Mutating a minibinder against a Thiothrix Rha family transcriptional regulator

The target was an Rha family transcriptional regulator from Thiothrix, or possibly one domain of it: MNAQMIIEKLGGTTATAKLLGIRPPSVTEWRKKNVVPALRIFQLRVLRPDLFGDQGTATPLVVETPAVGDERVGDGDGR

The starting design was an 86-residue minibinder: SLLEAFGRFLIYLIALGIPPKKREELEEAFEKVEEAENKGDAKAVKKAKKRMIRKLKKIAKLLEKNGLMTEKVREALKEVIKALEQ

Modelled complex:
């Protein structure tokens, strides 16, 4: 997957960095090298399954997504 | 695997609001383990893993102190340490 496409889907360099809890220059480096580290791919599939989950992405994902649900989000009646 | 276990644990830390500087220290330790493994330097791998375990234990103490060590967080942490000890 193209690094630029991933970053754009997340709303740009700063938004990507904030989501992953990293510094923006790290995201800029991914764009320059056209590679996103496997750790970050894994995290993105967990954090944004709507963008990187089973919507045609080939990366397997078996992590506990409810872990970020300690804010009581993540079911249909909570919209 | 270490990548999956660590990735999961980091997501818990982000959700709990752990300061980025604390997470960066762990992420740097993980990168050193990956670098050592990629070079095939078994002595460096062992050293990097030991250092990462020490940093993980410091974060665990922070989580306990602040009442943030839920069962799910504890399980995720255990999986990271288990993967590092292999």
């Amino acid at each position: 997957m193209n690094a630029q496409m991933i970053i754009e889907k997340l709303g740009g360099t700063t938004a990507t960095a904030k989501l992953l809890g990293i510094r923006p220059p790290s995201v800029t480096e991914w764009r320059k090298k056209n590679v996103v580290p496997a750790l970050r791919i894994f995290q993105l599939r967990v954090l944004r399954p709507d963008l990187f989950g089973d919507q045609g992405t080939a990366t397997p994902l078996v992590v506990e997504t409810p872990a970020v649900g300690d804010e009581r989000v993540g079911d249909g009646d909570g919209r | 695997s270490l990548l999956e276990a660590f990735g999961r644990f980091l997501i818990y830390l982000i959700a709990l609001g752990i300061p980025p500087k604390k997470r960066e220290e762990l992420e740097e330790a993980f990168e050193k383990v990956e670098e050592a493994e990629n070079k095939g330097d078994a002595k460096a791998v062992k050293k990097a893993k030991k250092r990462m375990i020490r940093k993980l234990k410091k974060i665990a103490k922070l989580l306990e102190k602040n009442g943030l060590m839920t069962e799910k967080v504890r399980e995720a942490l255990k999986e990271v340490i288990k993967a590092l000890e292999q």

The site had two parts. The binder's first helix lay against a largely hydrophobic helical face of the target, made of Ala38, Leu39, Phe42, Gln43, Val46 and Leu47. Its second helix reached a target loop carrying Gly21 and Arg23, and also met the target's Leu39 and Arg40. All structures and binding outcomes here came from a structure prediction model, and none was measured. Each variant was built from, and compared with, the best design so far, called the incumbent.

The first variant combined Leu3Ile and Arg8Ile in the first helix with Glu27Gln in the second. Leu3 had rested on the target's Ala38, Leu39 and Phe42, Arg8 had grazed its Phe42 and Val63, and Glu27 had formed a salt bridge with its Arg40. Predicted affinity hardly moved, and the incumbent stayed. In a shifted pose, Ile3 lost Phe42, Ile8 packed against that ring, and Gln27 hydrogen-bonded to Arg40. Gains and losses may have cancelled.

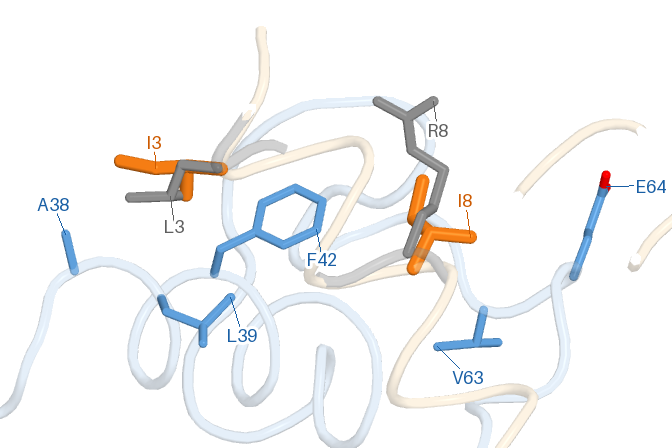
Leu3Ile and Arg8Ile, with old side chains in gray, new ones in orange, and target residues including Ala38, Leu39 and Phe42 in blue. Here and below, any dashes link polar atoms that lie close in one sampled model; the description keeps to bonds found in a majority of the models.

Lys72Arg changed a fourth-helix residue that had lightly touched the target's Glu64. The variant performed on a par with the incumbent in silico and was dropped. The pose moved and Arg72 made a salt bridge with Glu64, a pairing that perhaps added little because water competes well for charged groups.

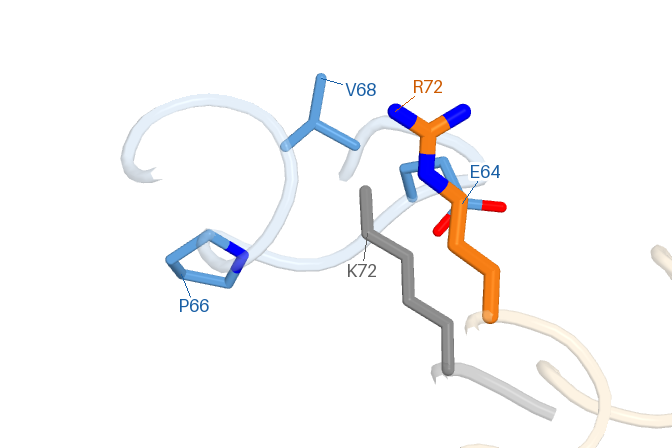
Lys72Arg beside the target's Glu64, Pro66 and Val68.

Glu24Asp shortened a second-helix side chain that had both packed against the target's Arg23 and paired with its charge. Binding was predicted to be about the same, so Glu24 stayed. Asp24 had no lasting target contact, which suggested that this design depended little on that interaction.

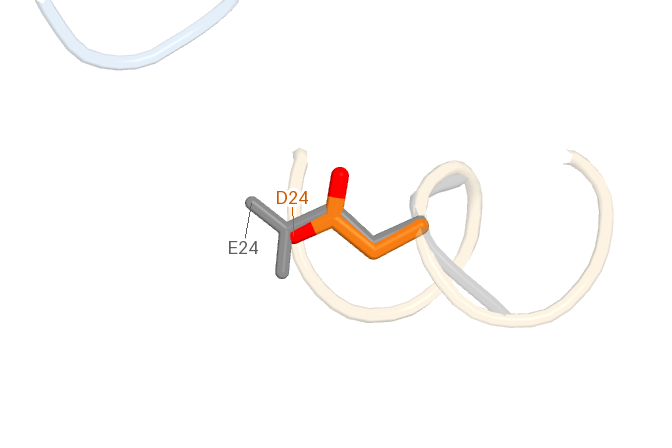
Glu24Asp, with the old binder laid onto the new pose and no target residue near enough to draw.

Phe6Ile, Gly7His and Arg8Phe came together in the first helix. Phe6 had leaned on the target's Leu39, while Gly7 had skimmed its Leu39, Phe42 and Gln43, and Arg8 its Phe42 and Val63. This variant underperformed in silico and was discarded. It could not be placed reliably on the target. Histidine may have crowded a spot where glycine let the helices approach closely, but no variant tested that alone.

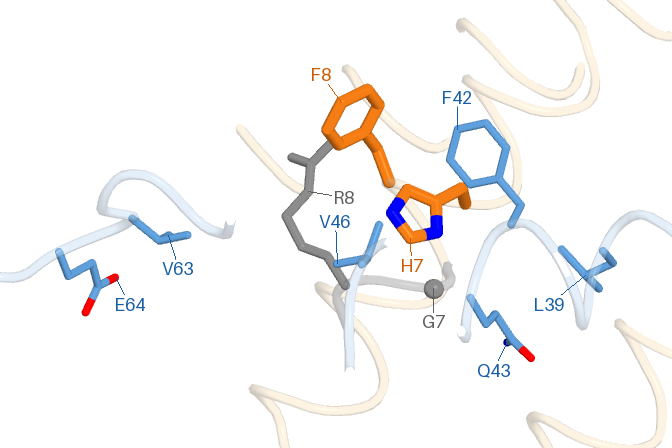
Gly7His and Arg8Phe with target residues including Leu39, Phe42 and Gln43.

Next came Leu10Met in the first helix, with Glu24Asp and Glu27Lys. Leu10 had contacted the target's Leu39 and Gln43, and the two glutamates had paired with its Arg23 and Arg40, respectively. Predicted affinity fell, and the incumbent stood. No dependable binding mode emerged. Repulsion between Lys27 and the target's Arg40 was a plausible cause, though the other mutations could have contributed.

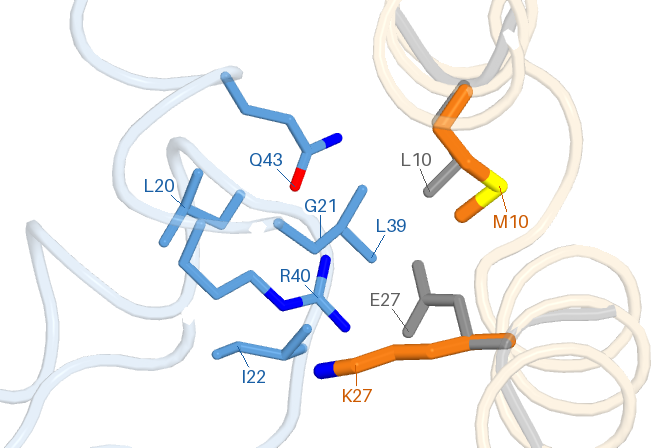
Glu27Lys and Leu10Met laid onto the earlier design's pose, near the target's Leu39, Arg40 and Gln43.

Ile14Thr replaced a first-helix residue that had sat against the target's Leu20. The variant was predicted to bind better and became the incumbent. The smaller, more polar Thr14 only brushed the target's Leu20 and Gly21, so the contacts did not explain the gain.

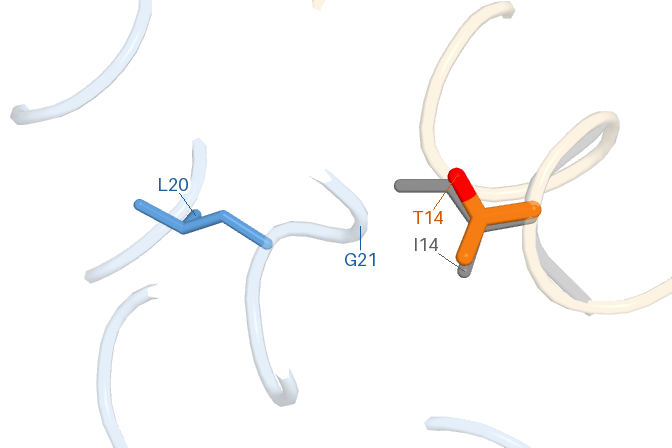
Ile14Thr by the target's Leu20 and Gly21, with the old binder laid onto the new pose.

Pro20Ile altered a position early in the second helix that had made no consistent target contact. Predicted affinity rose sharply, and the mutation was carried forward. The binder repositioned, with Ile20 nestled against the target's Ile22 and Arg23. The branched hydrocarbon probably helped by burying nonpolar surface on that loop, although removing proline's backbone constraint could also have mattered.

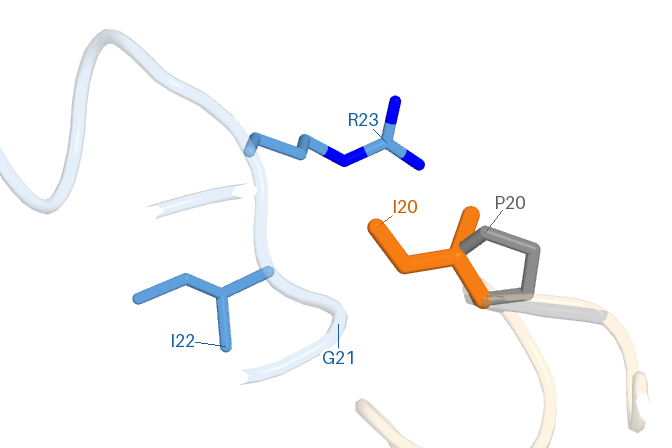
Pro20Ile by the target's Gly21, Ile22 and Arg23, with the old binder laid onto the new pose.

The following variant carried Glu4Pro in the first helix and Lys21Ala and Arg23Lys in the second. Glu4 had lain against the target's Phe42, Lys21 had grazed the target's Arg23, and the binder's own Arg23 had packed against the target's Gly21 and hydrogen-bonded to its backbone. It outperformed the incumbent in silico, and all three mutations were kept. Pro4 still met Phe42, Ala21 still grazed the target's Arg23, and Lys23 retained the hydrogen bond, while a change of pose brought the binder's Ile20 onto Gly21. Proline often suits a helix's first turn, and losing Lys21 may have eased repulsion from the target's arginine, but no mutation could be credited individually.

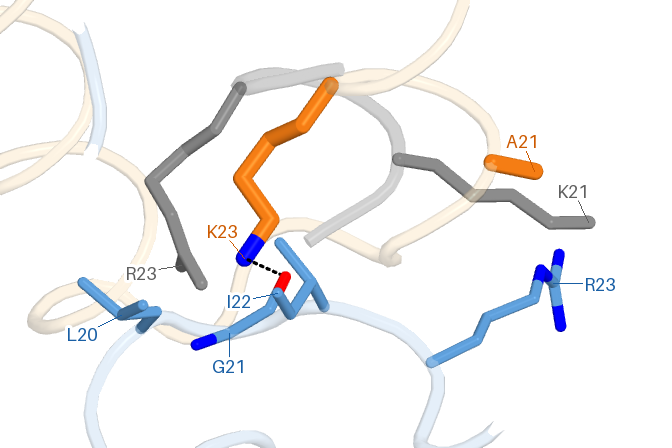
Arg23Lys and Lys21Ala with the target's Leu20, Gly21, Ile22 and Arg23.

Val45Thr and Lys47Arg in the third helix were joined by Lys72Ser in the fourth. None of these positions had a persistent target contact in the incumbent. Predicted binding was essentially unchanged, and the mutations were left behind. The new residues also stayed off the target, the likely reason they mattered so little.

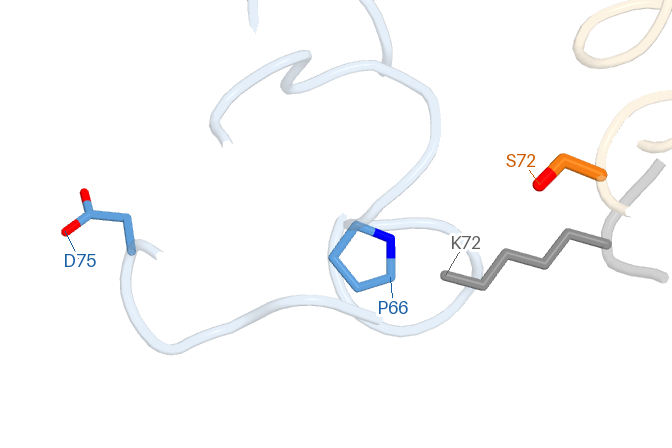
Lys72Ser with the target's Pro66 and Asp75.

Leu3Asn put a polar amide where leucine had covered the target's Ala38, Leu39 and Phe42. The variant was predicted to bind far worse and was rejected. Asn3 held on to Phe42 alone, the pose changed, and a backbone hydrogen bond from the binder's Gly7 to the target's Gln43 disappeared. Since isoleucine had been tolerated in the first variant, the position seemed to need a sizeable aliphatic side chain to seat the helix.

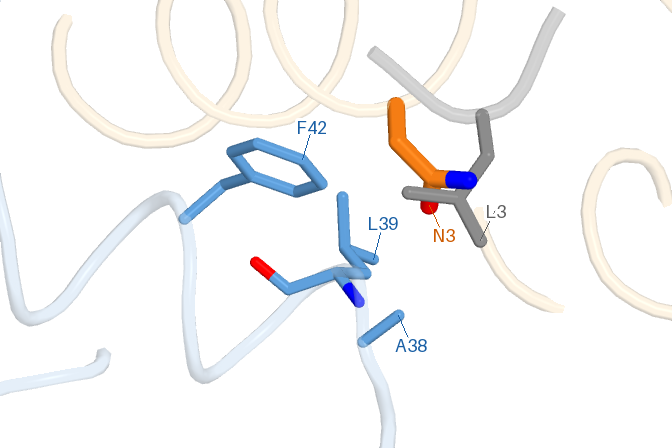
Leu3Asn with the target's Ala38, Leu39 and Phe42.

Tyr12Lys swapped out a first-helix ring that had glancing contact with the target's Thr65 and Pro66. The result was roughly a tie in silico, leaving the incumbent in place. Lys12 did not engage the target steadily, so the tyrosine's contacts had probably been dispensable.

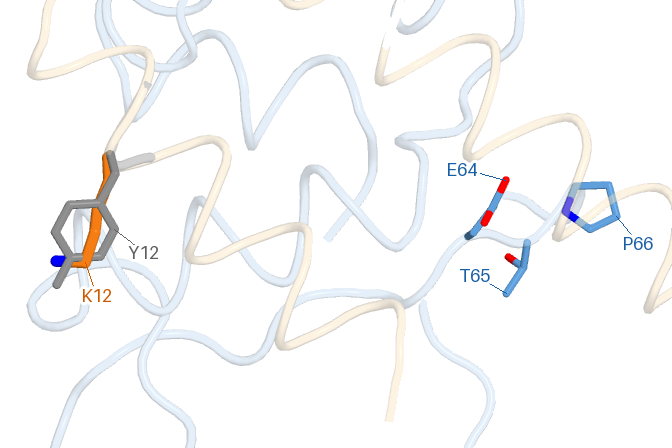
Tyr12Lys near the target's Glu64, Thr65 and Pro66.

Glu24Asp was then tried on the current incumbent, where Glu24 still had its packing and salt bridge with the target's Arg23. This time predicted affinity fell, and glutamate was retained. Asp24 kept the salt bridge but lost the packing. The same mutation had been neutral in the starting design, so glutamate's extra methylene may have become useful only once the pose had moved and the binder's Ile20 shared that arginine.

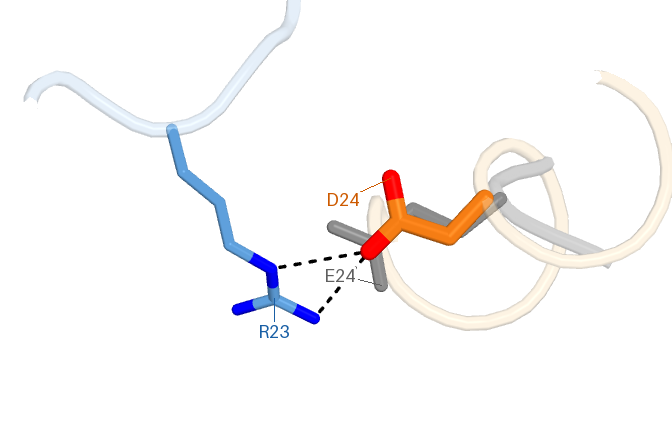
Glu24Asp with the target's Arg23.

Another variant combined Lys23Arg, Glu24Leu and Lys72Pro. Lys23 had hydrogen-bonded to the backbone of the target's Gly21, Glu24 had held the target's Arg23, and Lys72 had lacked a regular partner. It underperformed by a wide margin in silico and was set aside. The binder's Arg23 kept the hydrogen bond, but Leu24 scarcely reached the target's arginine, and the binder's Ile20 came off Gly21. Losing glutamate was a likely contributor, though proline could also have disturbed the fourth helix.

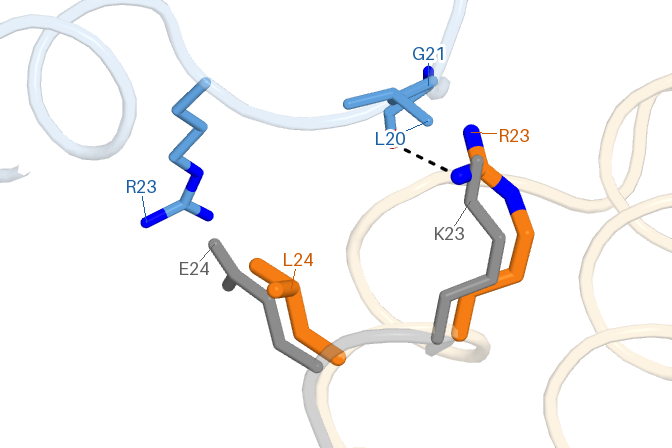
Lys23Arg and Glu24Leu with the target's Leu20, Gly21 and Arg23.

Leu3Arg and Leu10Phe were tested with Thr70Asn, in a binder loop. Leu3 had occupied the target's Ala38, Leu39 and Phe42 patch, Leu10 by now only skimmed its Leu39, Arg40 and Gln43, and Thr70 had no stable contact. Predicted affinity fell steeply, so none was kept. The placement was too uncertain to give new contacts. A charge on the hydrophobic patch was a reasonable suspect, as was crowding by the binder's Phe10.

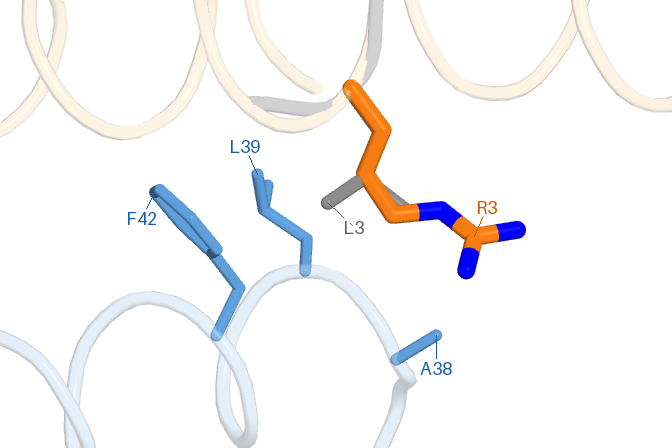
Leu3Arg laid onto the earlier design's pose, by the target's Ala38, Leu39 and Phe42.

Leu3Val, Lys23Tyr and Glu24Asp changed the residues that had met the target's hydrophobic patch, Gly21 backbone and Arg23, respectively. Much worse binding was predicted, and the incumbent remained. In an altered pose, Val3 hardly reached the patch, Tyr23 lay on Gly21 without the hydrogen bond, and Asp24 kept only the salt bridge. The binder's Leu10 gained packing against the target's Gln43, but its Gly7 lost the hydrogen bond to that residue and its Ile20 left the target's Ile22. Valine may have been too short, although Glu24Asp alone had already lowered predicted affinity.

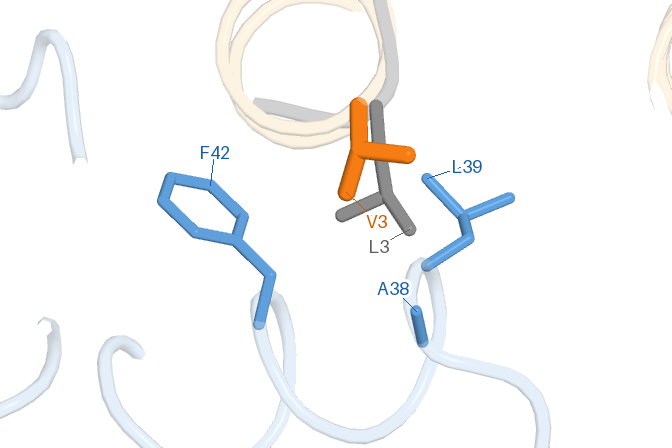
Leu3Val by the target's Ala38, Leu39 and Phe42, with the old binder laid onto the new pose.

Lys82Arg exchanged a fourth-helix residue that had no sustained contact with the target. Predicted affinity stayed about level, and the mutation was not adopted. Arg82 found no target partner either, consistent with a conservative swap away from the interface.

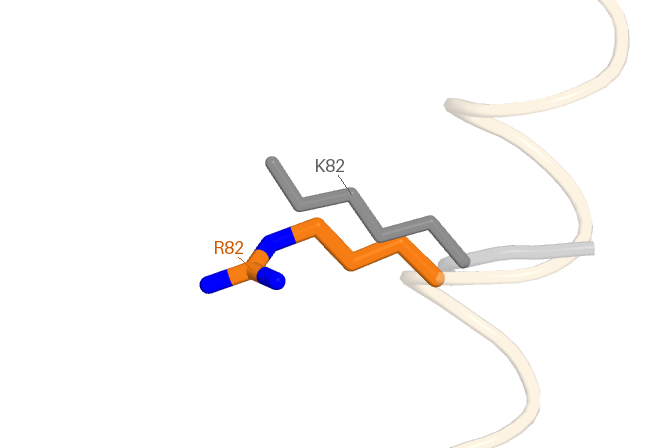
Lys82Arg, with no target residue close enough to draw.

The best design overall carried Glu4Pro, Ile14Thr, Pro20Ile, Lys21Ala and Arg23Lys. It had a confidently modelled interface and was predicted to bind far better than the start: SLLPAFGRFLIYLTALGIPIAKKEELEEAFEKVEEAENKGDAKAVKKAKKRMIRKLKKIAKLLEKNGLMTEKVREALKEVIKALEQ

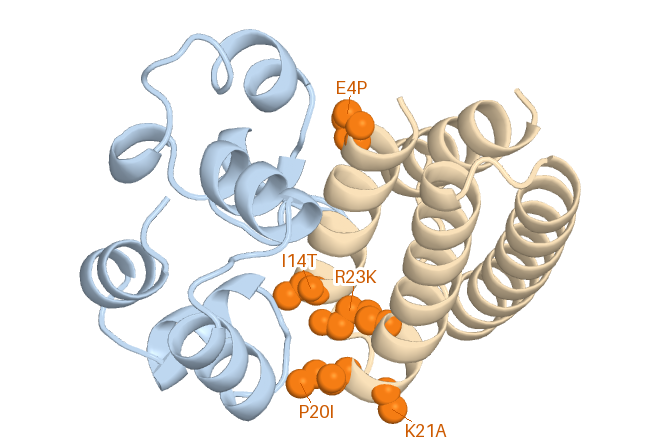
The final complex, with the target pale blue, the binder pale orange and side chains that differ from the start as orange spheres.

On the target's helical face, the predictions favored a binder with a full-sized aliphatic residue at position 3, where leucine covered the target's Ala38, Leu39 and Phe42. Around it, the binder's Phe6 and Phe30 met Leu39, its Pro4 and Arg8 met Phe42, and its Ile11 lay on the target's Gln43, Val46 and Leu47. The binder's small Gly7 made a backbone hydrogen bond to Gln43.

Along the binder's second helix, they favored hydrophobic Ile20 against the target's Gly21, Ile22 and Arg23, and a donor such as Lys23 for the Gly21 backbone. Position 24 did best with glutamate, long enough both to pack against and to pair with the target's Arg23, while the binder's Glu27 complemented the target's Arg40.

The clearest things to avoid were a small polar residue at position 3 and, in the final pose, a shorter acid at 24. Arginine or valine at 3, bulk at 7, leucine at 24 and a positive charge at 27 were also disfavored, though only in combination with other mutations. Changes confined to the third and fourth helices brought no predicted gain.